The starting design was a helical minibinder of 76 residues, set against a ribosomal protein L17-like protein from Ostreococcus.

Target sequence: MRSSTLRILASQLVTKGKVTTTLAKAMEVRKLADRLISMSKQGSVDARRRIRAYLDTDEAHTKVSVELAGRYMDQQGGYTRVTRSKRRSGDGAQLAVVEFVPSERSKTF

Starting binder sequence: PSKEELKEIIKDTLKEKVKEKGLDEETAKYIFAYLVHKLKKNKLIETLEDLVKISDPEKKEVFKKILERVKKAINQ

Co-folded model of the target and the binder:
């Protein structure tokens, strides 16, 4: 997989909240994103270093380490979903959207 | 200071940053939840110091301000 492509897609997903790619890549990005959120909830120095190895921008790293960890702190797993979308013109590749599942965290600030 | 006093410092600082438009309210809500969780685990200072090192420039300033205020309250 071409780890640089996967890292770019994961960073886009984390930063933008969703990303569109081929179905095969979407499934891999979903798995990576779920792992990153699970590691961020642990919150150890080692977990943060491992997350940094995948996410090459400060923005993406901070979002996973703090915002998404806080968002999903009360649930275990199931942080992302993949939804099939259109086929791409030309080669007919099945596209899919990876996005974060809405959190039911109701704690107000 | 009590944990409730530290919680208020976190809350007030985040609300200031939202009012200044340096932070959106949804993001502030998730940061608050995260830091309160770490406060309850007695890991607030450690966590804030780590976040200052690793965060993007905009959030780095937020965490620095929280850390400064928390340390000031503890040292008084």
């Amino acid at each position: 997989m071409r780890s640089s492509t996967l890292r770019i897609l994961a960073s886009q997903l984390v930063t933008k909240g969703k990303v569109t790619t081929t179905l095969a890549k979407a499934m891999e990005v979903r798995k990576l994103a779920d792992r990153l959120i699970s590691m961020s909830k642990q919150g150890s120095v080692d977990a943060r270093r491992r997350i940094r190895a995948y996410l090459d921008t400060d923005e993406a790293h901070t979002k996973v380490s703090v915002e998404l960890a806080g968002r999903y702190m009360d649930q275990q797993g199931g942080y992302t979903r993949v939804t099939r979308s259109k086929r791409r013109s030309g080669d007919g590749a099945q596209l899919a959207v990876v996005e974060f599942v809405p959190s039911e965290r109701s704690k107000t600030f | 200071p009590s944990k409730e006093e530290l919680k208020e410092i976190i809350k007030d600082t985040l609300k200031e940053k939202v009012k200044e438009k340096g932070l959106d309210e949804e993001t502030a809500k998730y940061i608050f939840a995260y830091l309160v969780h770490k406060l309850k685990k007695n890991k607030l200072i450690e966590t804030l110091e780590d976040l200052v090192k690793i965060s993007d420039p905009e959030k780095k300033e937020v965490f620095k301000k929280i850390l400064e205020r928390v340390k000031k309250a503890i040292n008084q």

All structures and outcomes here come from prediction, and no affinity was measured.

The binder's first two helices gathered around the target's Phe109, using Lys11, Leu14, Lys15, Ala28, Lys29 and Phe32. Its second helix also lay along the target helix carrying Val66, Glu67 and Ala69, with the binder's Ile31, Tyr34, Leu51 and Phe63 converging on Val66. Nearby, the binder's Asp50 formed a salt bridge with the target's Arg48, and the loop after its third helix rested by the target's Thr62.

## Trial 1: positions 11 and 37

Glutamate in place of Lys11, with tryptophan in place of His37, was likely detrimental to binding relative to the starting design. Lys11 had rested on the target's Phe109 and His37 on its Met73. The variant could not be placed reliably, so neither the charge reversal nor the larger ring could be blamed individually.

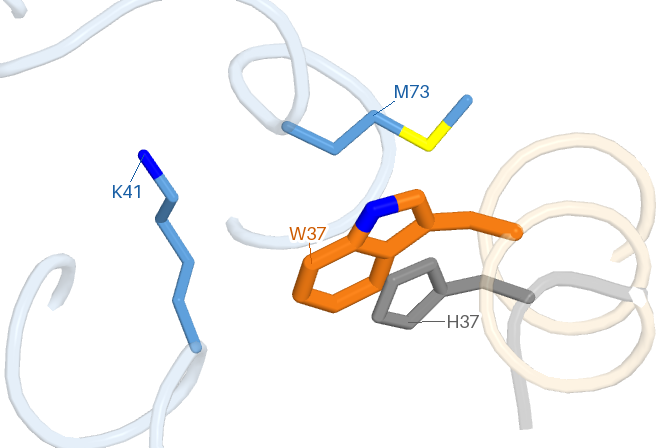
Tryptophan in place of His37 near the target's Lys41 and Met73, with the old side chain gray, the new one orange and target residues blue. In every panel, a dashed line is a polar contact in that particular model; the text goes by what most predictions agree on, which may be fewer bonds.

## Trial 2: positions 50 and 57

With glutamate in place of Asp50 and tyrosine in place of Pro57, predicted binding was about unchanged. The longer acid still touched the target's Arg48 but lost the salt bridge, while position 57 made no lasting contact either way. The starting design was kept.

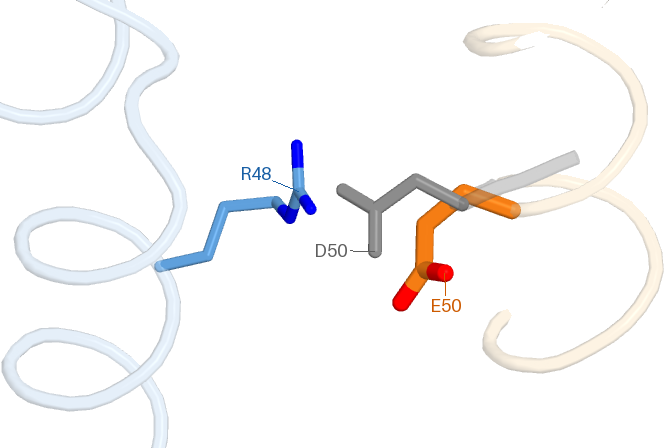
Glutamate in place of Asp50, beside the target's Arg48.

## Trial 3: positions 30 and 36

There was reason to expect that tryptophan in place of Tyr30 and aspartate in place of Val36 made binding neither stronger nor weaker. The larger ring kept the target's Glu67 and Arg71 and reached its Ser103 and Arg105, while Asp36 paired with its Lys107. These extra contacts brought no evident benefit, and neither replacement was kept.

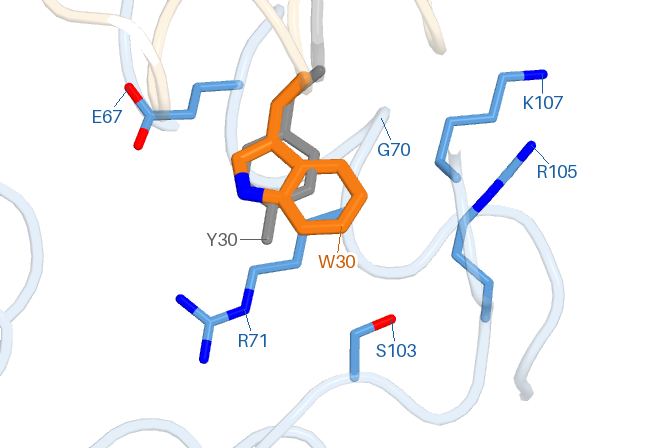
Tryptophan in place of Tyr30, among the target's Glu67, Arg71, Ser103 and Arg105.

## Trial 4: positions 29 and 50

With arginine in place of Lys29 and lysine in place of Asp50, binding was likely to be poorer. No dependable arrangement emerged. Lys29 had lain against the target's Phe109, and Asp50 had paired with its Arg48. A positive charge facing that arginine was a plausible liability, though it was not tested alone.

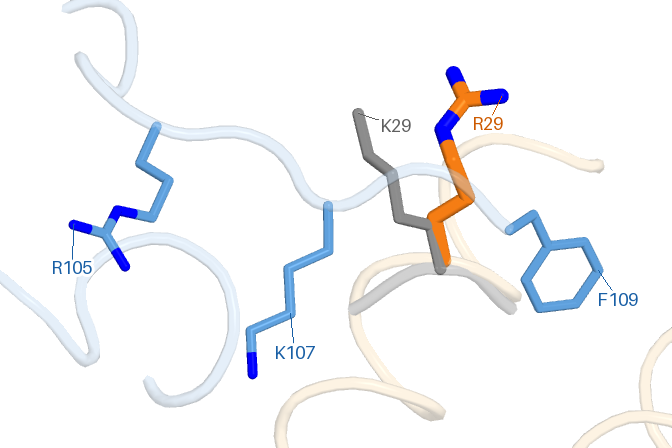
Arginine in place of Lys29, near the target's Arg105, Lys107 and Phe109.

## Trial 5: positions 29, 33, 34 and 59

Glutamate in place of Lys29, valine in place of Ala33, phenylalanine in place of Tyr34 and arginine in place of Lys59 conferred greatly improved predicted binding. Glu29 lay against the target's Thr108 and Phe109, bringing an acid to a basic stretch. Where alanine had only grazed the surface, Val33 settled onto the target's Gly70, Met73 and Arg105.

Phe34 gave up tyrosine's hydrogen bond to the target's Arg48 and its contact with Met73, but stayed on Val66 and Ala69. Arg59 kept the target's Thr62 and added a salt bridge to its Glu67. Closer packing and better charge matching may both have helped, but their shares could not be separated. This became the best design so far.

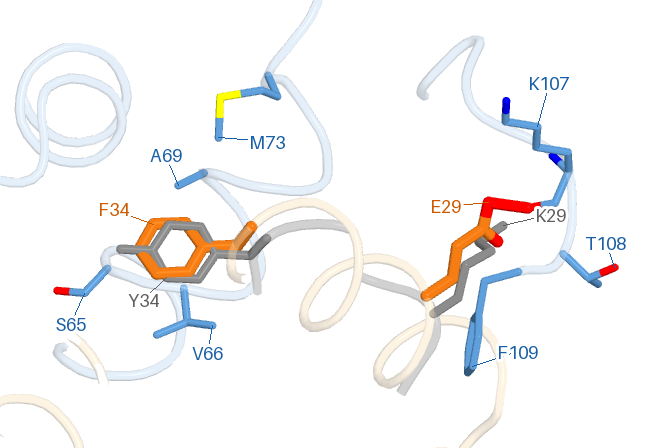
Phenylalanine in place of Tyr34 and glutamate in place of Lys29, with the target's Val66, Ala69, Thr108 and Phe109.

## Trial 6: positions 19 and 54

With arginine in place of Lys19 and threonine in place of Ile54, the predicted grip loosened. Position 19 had no regular contact before or after. Ile54 had leaned on the target's Arg48 and His61, whereas the smaller, more polar threonine only skimmed the surface, and the binder's Ser55 lost a hydrogen bond to the target's Thr62. Reduced packing at 54 seemed the likelier cause.

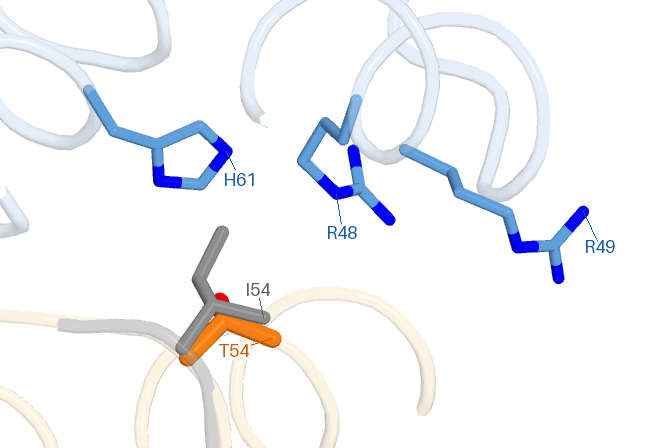
Threonine in place of Ile54, near the target's Arg48, Arg49 and His61.

## Trial 7: positions 28, 29, 34 and 38

Glutamate in place of Ala28, glycine in place of Glu29, leucine in place of Phe34 and arginine in place of Lys38 were together likely to be very detrimental. Position 28 left the target's Phe109, Gly29 scarcely reached it, and the binder's first helix lost it too. Leu34 held the target's Val66 but not Ala69. Arg38 hydrogen-bonded to the backbone of the target's Ser40 and Lys41, apparently too little to offset the lost packing.

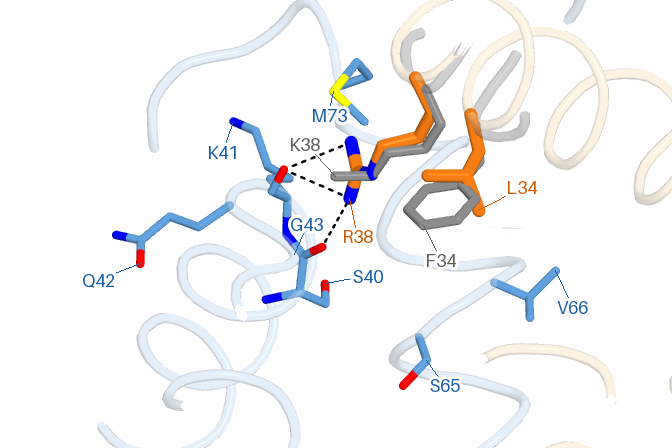
Leucine in place of Phe34 and arginine in place of Lys38, with the target's Ser40, Lys41 and Val66.

## Trial 8: positions 55 and 63

For alanine in place of Ser55 with tyrosine in place of Phe63, the prediction was improved binding. Ala55 surrendered serine's hydrogen bond to the target's Thr62, and Tyr63 sat on its Val66 as phenylalanine had, so the local contacts did not explain the gain. Elsewhere, the binder's Glu29 gained a salt bridge to the target's Arg105 and Ile31 reached its Glu67, suggesting slightly different seating. Both replacements entered the best design so far.

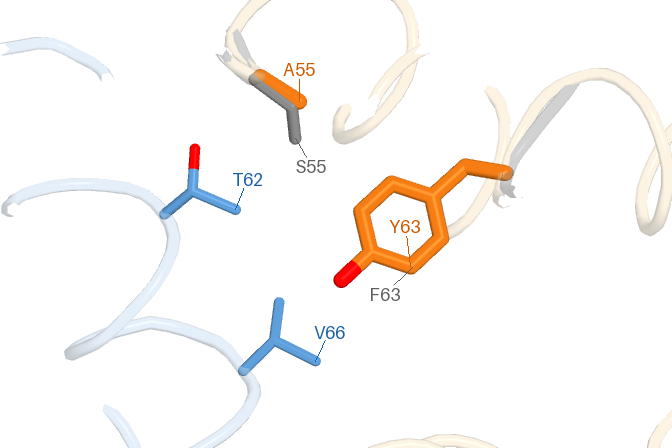
Tyrosine in place of Phe63 and alanine in place of Ser55, by the target's Thr62 and Val66.

## Trial 9: positions 54 and 63

Threonine in place of Ile54 and phenylalanine in place of Tyr63 were expected to make binding weaker. Threonine lost isoleucine's hold on the target's Arg49 and His61, while Phe63 stayed on its Val66. The contacts that the binder's Glu29 and Ile31 had just gained also disappeared. Either replacement could have contributed.

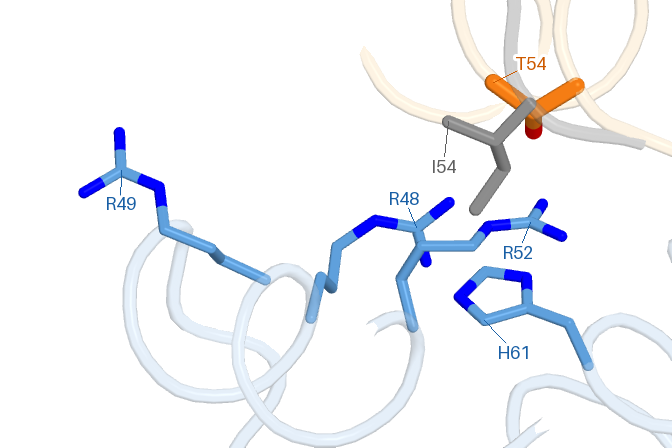
Threonine in place of Ile54, with the target's Arg48, Arg49, Arg52 and His61.

## Trial 10: positions 46 and 63

With aspartate in place of Glu46 and phenylalanine in place of Tyr63, binding was likely to be much poorer. Position 46 lost only a glancing contact with the target's Val45, and the ring at 63 still met its Val66. However, the binder's Asp50 lost the target's Val45 and Arg49, and Ile31 again lost its Glu67. The penalty was larger than the changes at the replaced residues would suggest.

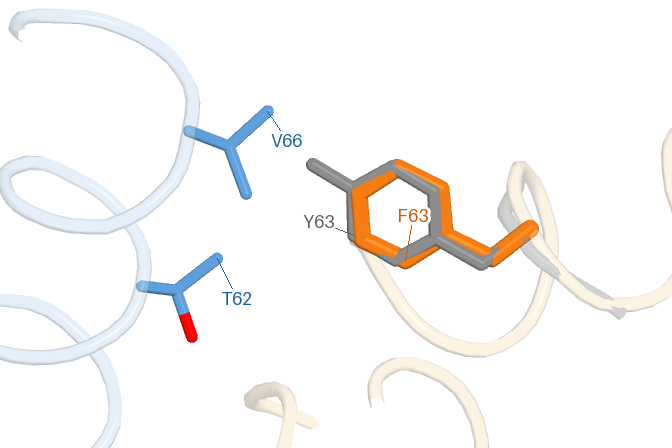
Phenylalanine in place of Tyr63, near the target's Thr62 and Val66.

## Trial 11: positions 29 and 30

Judged against the best design so far, lysine in place of Glu29 and asparagine in place of Tyr30 sharply diminished predicted binding. Lys29 hydrogen-bonded to the backbone of the target's Thr108 but forfeited the salt bridge to its Arg105. Asn30 kept the target's Glu67 and Arg71 but missed Gly70. Both the reversed charge and the missing ring were plausible causes.

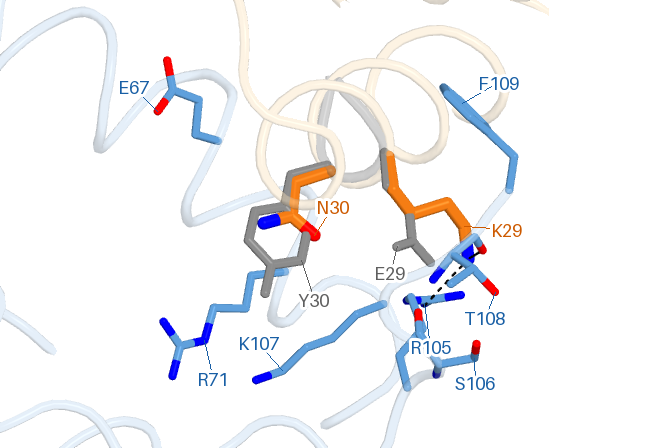
Lysine in place of Glu29 and asparagine in place of Tyr30, with the target's Glu67, Arg71, Arg105 and Thr108.

## Trial 12: positions 25 and 50

With tyrosine in place of Glu25 and glutamate in place of Asp50, the modelled grip loosened greatly. Tyr25 made fuller contact with the target's Phe109. Glu50, however, kept only the bridge to the target's Arg48, where aspartate had also engaged Arg49 and Val45. Glutamate had been tolerated in trial 2, so either its cost depended on the newer interface or the tyrosine was responsible.

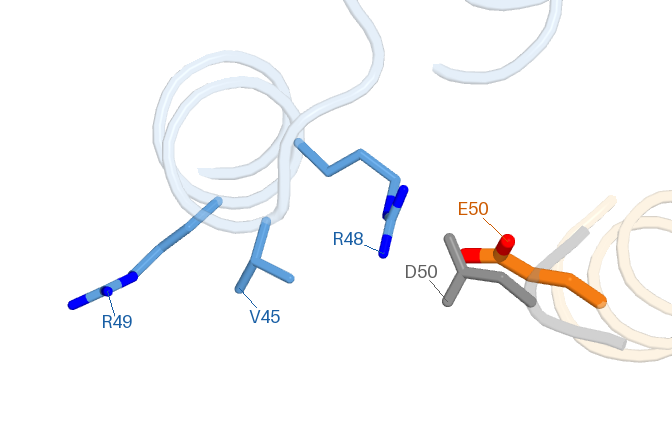
Glutamate in place of Asp50, facing the target's Val45, Arg48 and Arg49.

## Trial 13: positions 14 and 37

Phenylalanine in place of Leu14, with isoleucine in place of His37, was likely very detrimental to binding. The original residues had touched the target's Phe109 and Met73, respectively. Although hydrophobic side chains might seem suited to such partners, no convincing complex emerged. Shape may have mattered more than hydrophobicity.

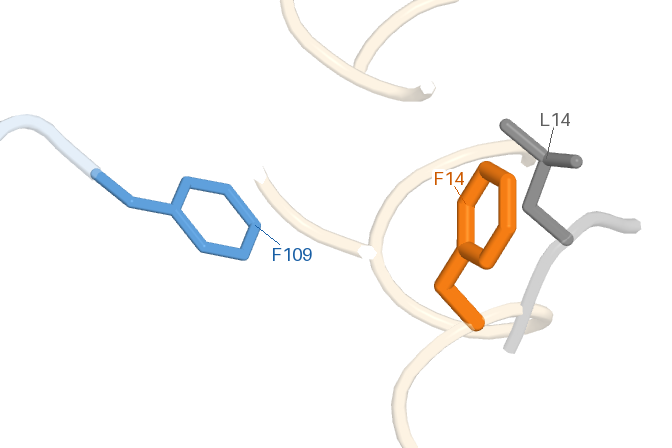
Phenylalanine in place of Leu14, beside the target's Phe109.

## Trial 14: positions 34 and 37

With valine in place of Phe34 and aspartate in place of His37, predicted binding was much weakened, and the binder's placement became uncertain. Valine was probably too short to span the target's Val66 and Ala69 as the ring had, and aspartate would be a poor partner for its nonpolar Met73.

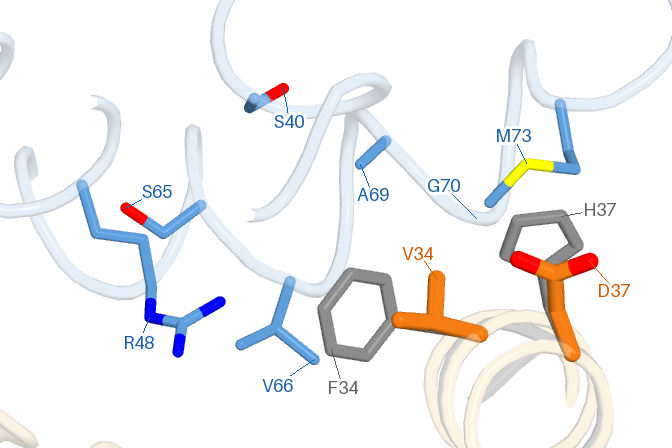
Valine in place of Phe34 and aspartate in place of His37, overlaid on the earlier design's pose near the target's Val66, Ala69 and Met73.

## Trial 15: positions 11, 53, 59 and 63

Asparagine in place of Lys11, glutamate in place of Lys53, aspartate in place of Arg59 and phenylalanine in place of Tyr63 were expected to make binding far weaker. There was no trustworthy structure to inspect. Arg59 had paired with the target's Glu67, which aspartate might repel, but the other replacements also altered residues touching the target's Phe109, Val66 and, lightly, Arg49.

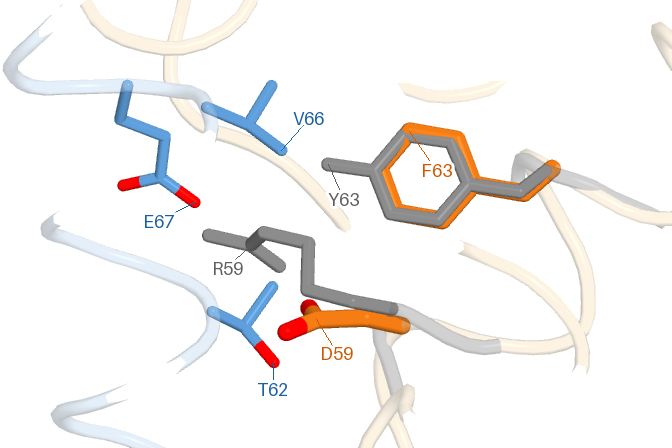
Aspartate in place of Arg59 and phenylalanine in place of Tyr63, overlaid on the earlier design's pose by the target's Thr62, Val66 and Glu67.

## Trial 16: positions 31, 46, 50 and 55

With valine in place of Ile31, leucine in place of Glu46, threonine in place of Asp50 and isoleucine in place of Ala55, binding was likely to be much poorer. Again the complex could not be modelled with confidence. Threonine removed the charge that had paired with the target's Arg48 and Arg49, and valine shortened a side chain resting on its Val66 and Glu67. No single cause could be isolated.

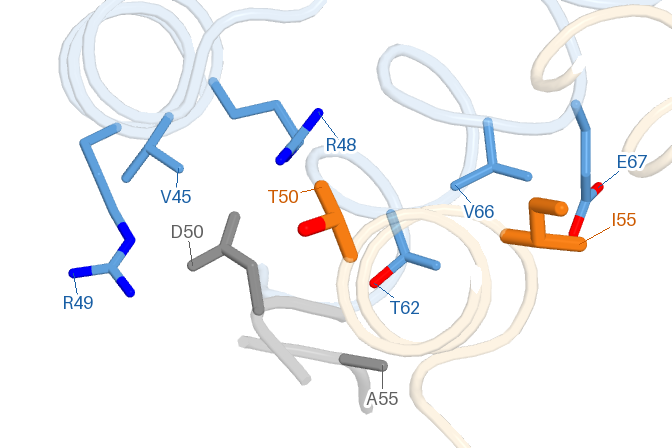
Threonine in place of Asp50 and isoleucine in place of Ala55, overlaid on the earlier design's pose with the target's Arg48, Arg49 and Thr62.

## Trial 17: positions 29, 54, 55 and 66

Glutamine in place of Glu29, threonine in place of Ile54, serine in place of Ala55 and valine in place of the binder's Ile66 diminished predicted binding. Neutral Gln29 kept the target's Phe109 but lost the salt bridge to its Arg105, and Thr54 again made only light contact. Ser55 regained its hydrogen bond to the target's Thr62, but the binder's Asp56 lost its own. Position 66 stayed clear of the interface.

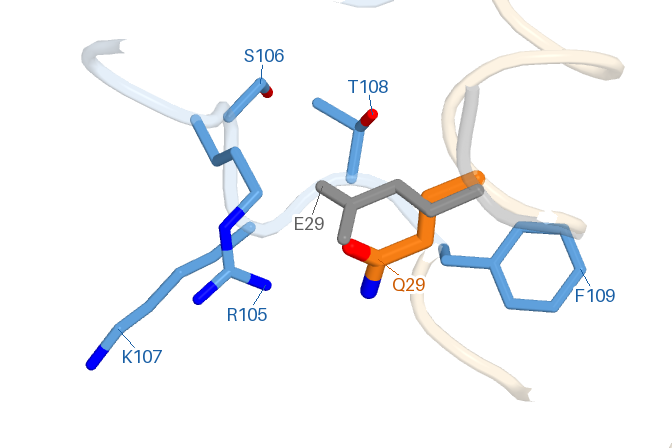
Glutamine in place of Glu29, near the target's Arg105 and Phe109.

## Trial 18: positions 38 and 43

With methionine in place of both Lys38 and Lys43, the predicted grip tightened. Lys38 had sat close to the target's like-charged Arg48, whereas Met38 lay against its Gly43. Met43 brushed the target's Gly43 and Ser44, where lysine had made no lasting contact. The binder's Phe34 also reached that glycine, and its Lys41 hydrogen-bonded to the backbone of the target's Gln42. Relieved repulsion and added packing probably outweighed contacts lost at the binder's Ile54 and Asp56. Both replacements were kept.

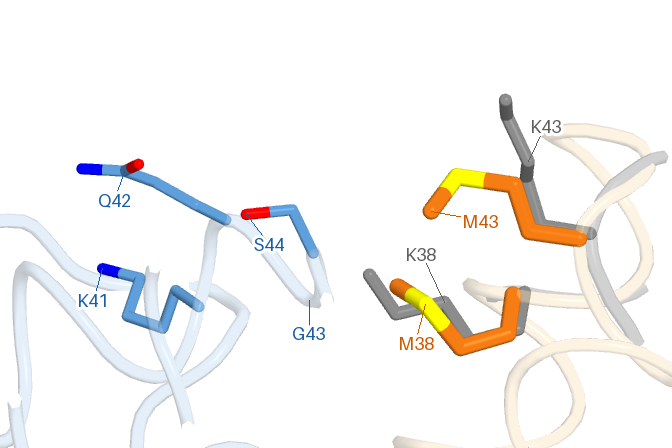
Methionine in place of Lys38 and Lys43, beside the target's Gln42, Gly43 and Ser44.

## What the target favors

The best design overall carried the replacements from trials 5, 8 and 18. It had a confidently modelled interface and was predicted to bind far better than the start.

Final binder sequence: PSKEELKEIIKDTLKEKVKEKGLDEETAEYIFVFLVHMLKKNMLIETLEDLVKIADPERKEVYKKILERVKKAINQ

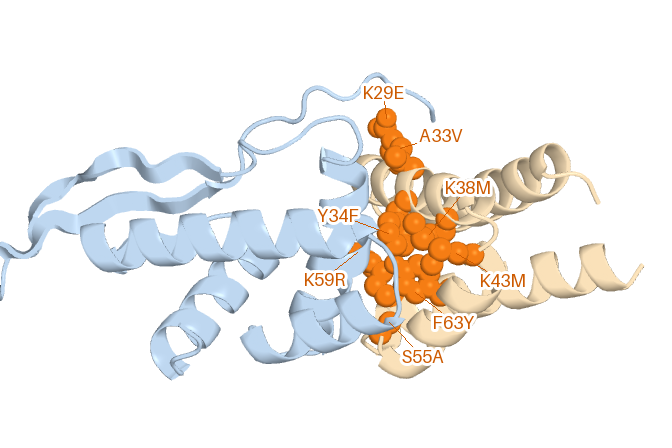
The final complex, with the target pale blue, the binder pale orange and side chains that differ from the start as orange spheres.

Because replacements always came in groups, the preferences at single positions are inferences. The predictions favor keeping the target's Phe109 enclosed by the binder's Lys11, Leu14, Lys15, Ala28 and Phe32. Along the target helix from Val66 to Met73, they favor close packing: aromatic rings at binder positions 30 and 34, isoleucine at 31, valine at 33, histidine at 37 and tyrosine at 63. They also favor isoleucine at 54 against the target's His61, and uncharged methionines at 38 and 43 by its Gly43 loop.

For charges, the predictions favor the binder's Asp50 facing the target's Arg48 and Arg49, Glu29 near its Arg105, and Arg59 opposite its Glu67. They argue against like charges at these sites, smaller side chains at 30, 34 or 54, and trading packing for an extra hydrogen bond.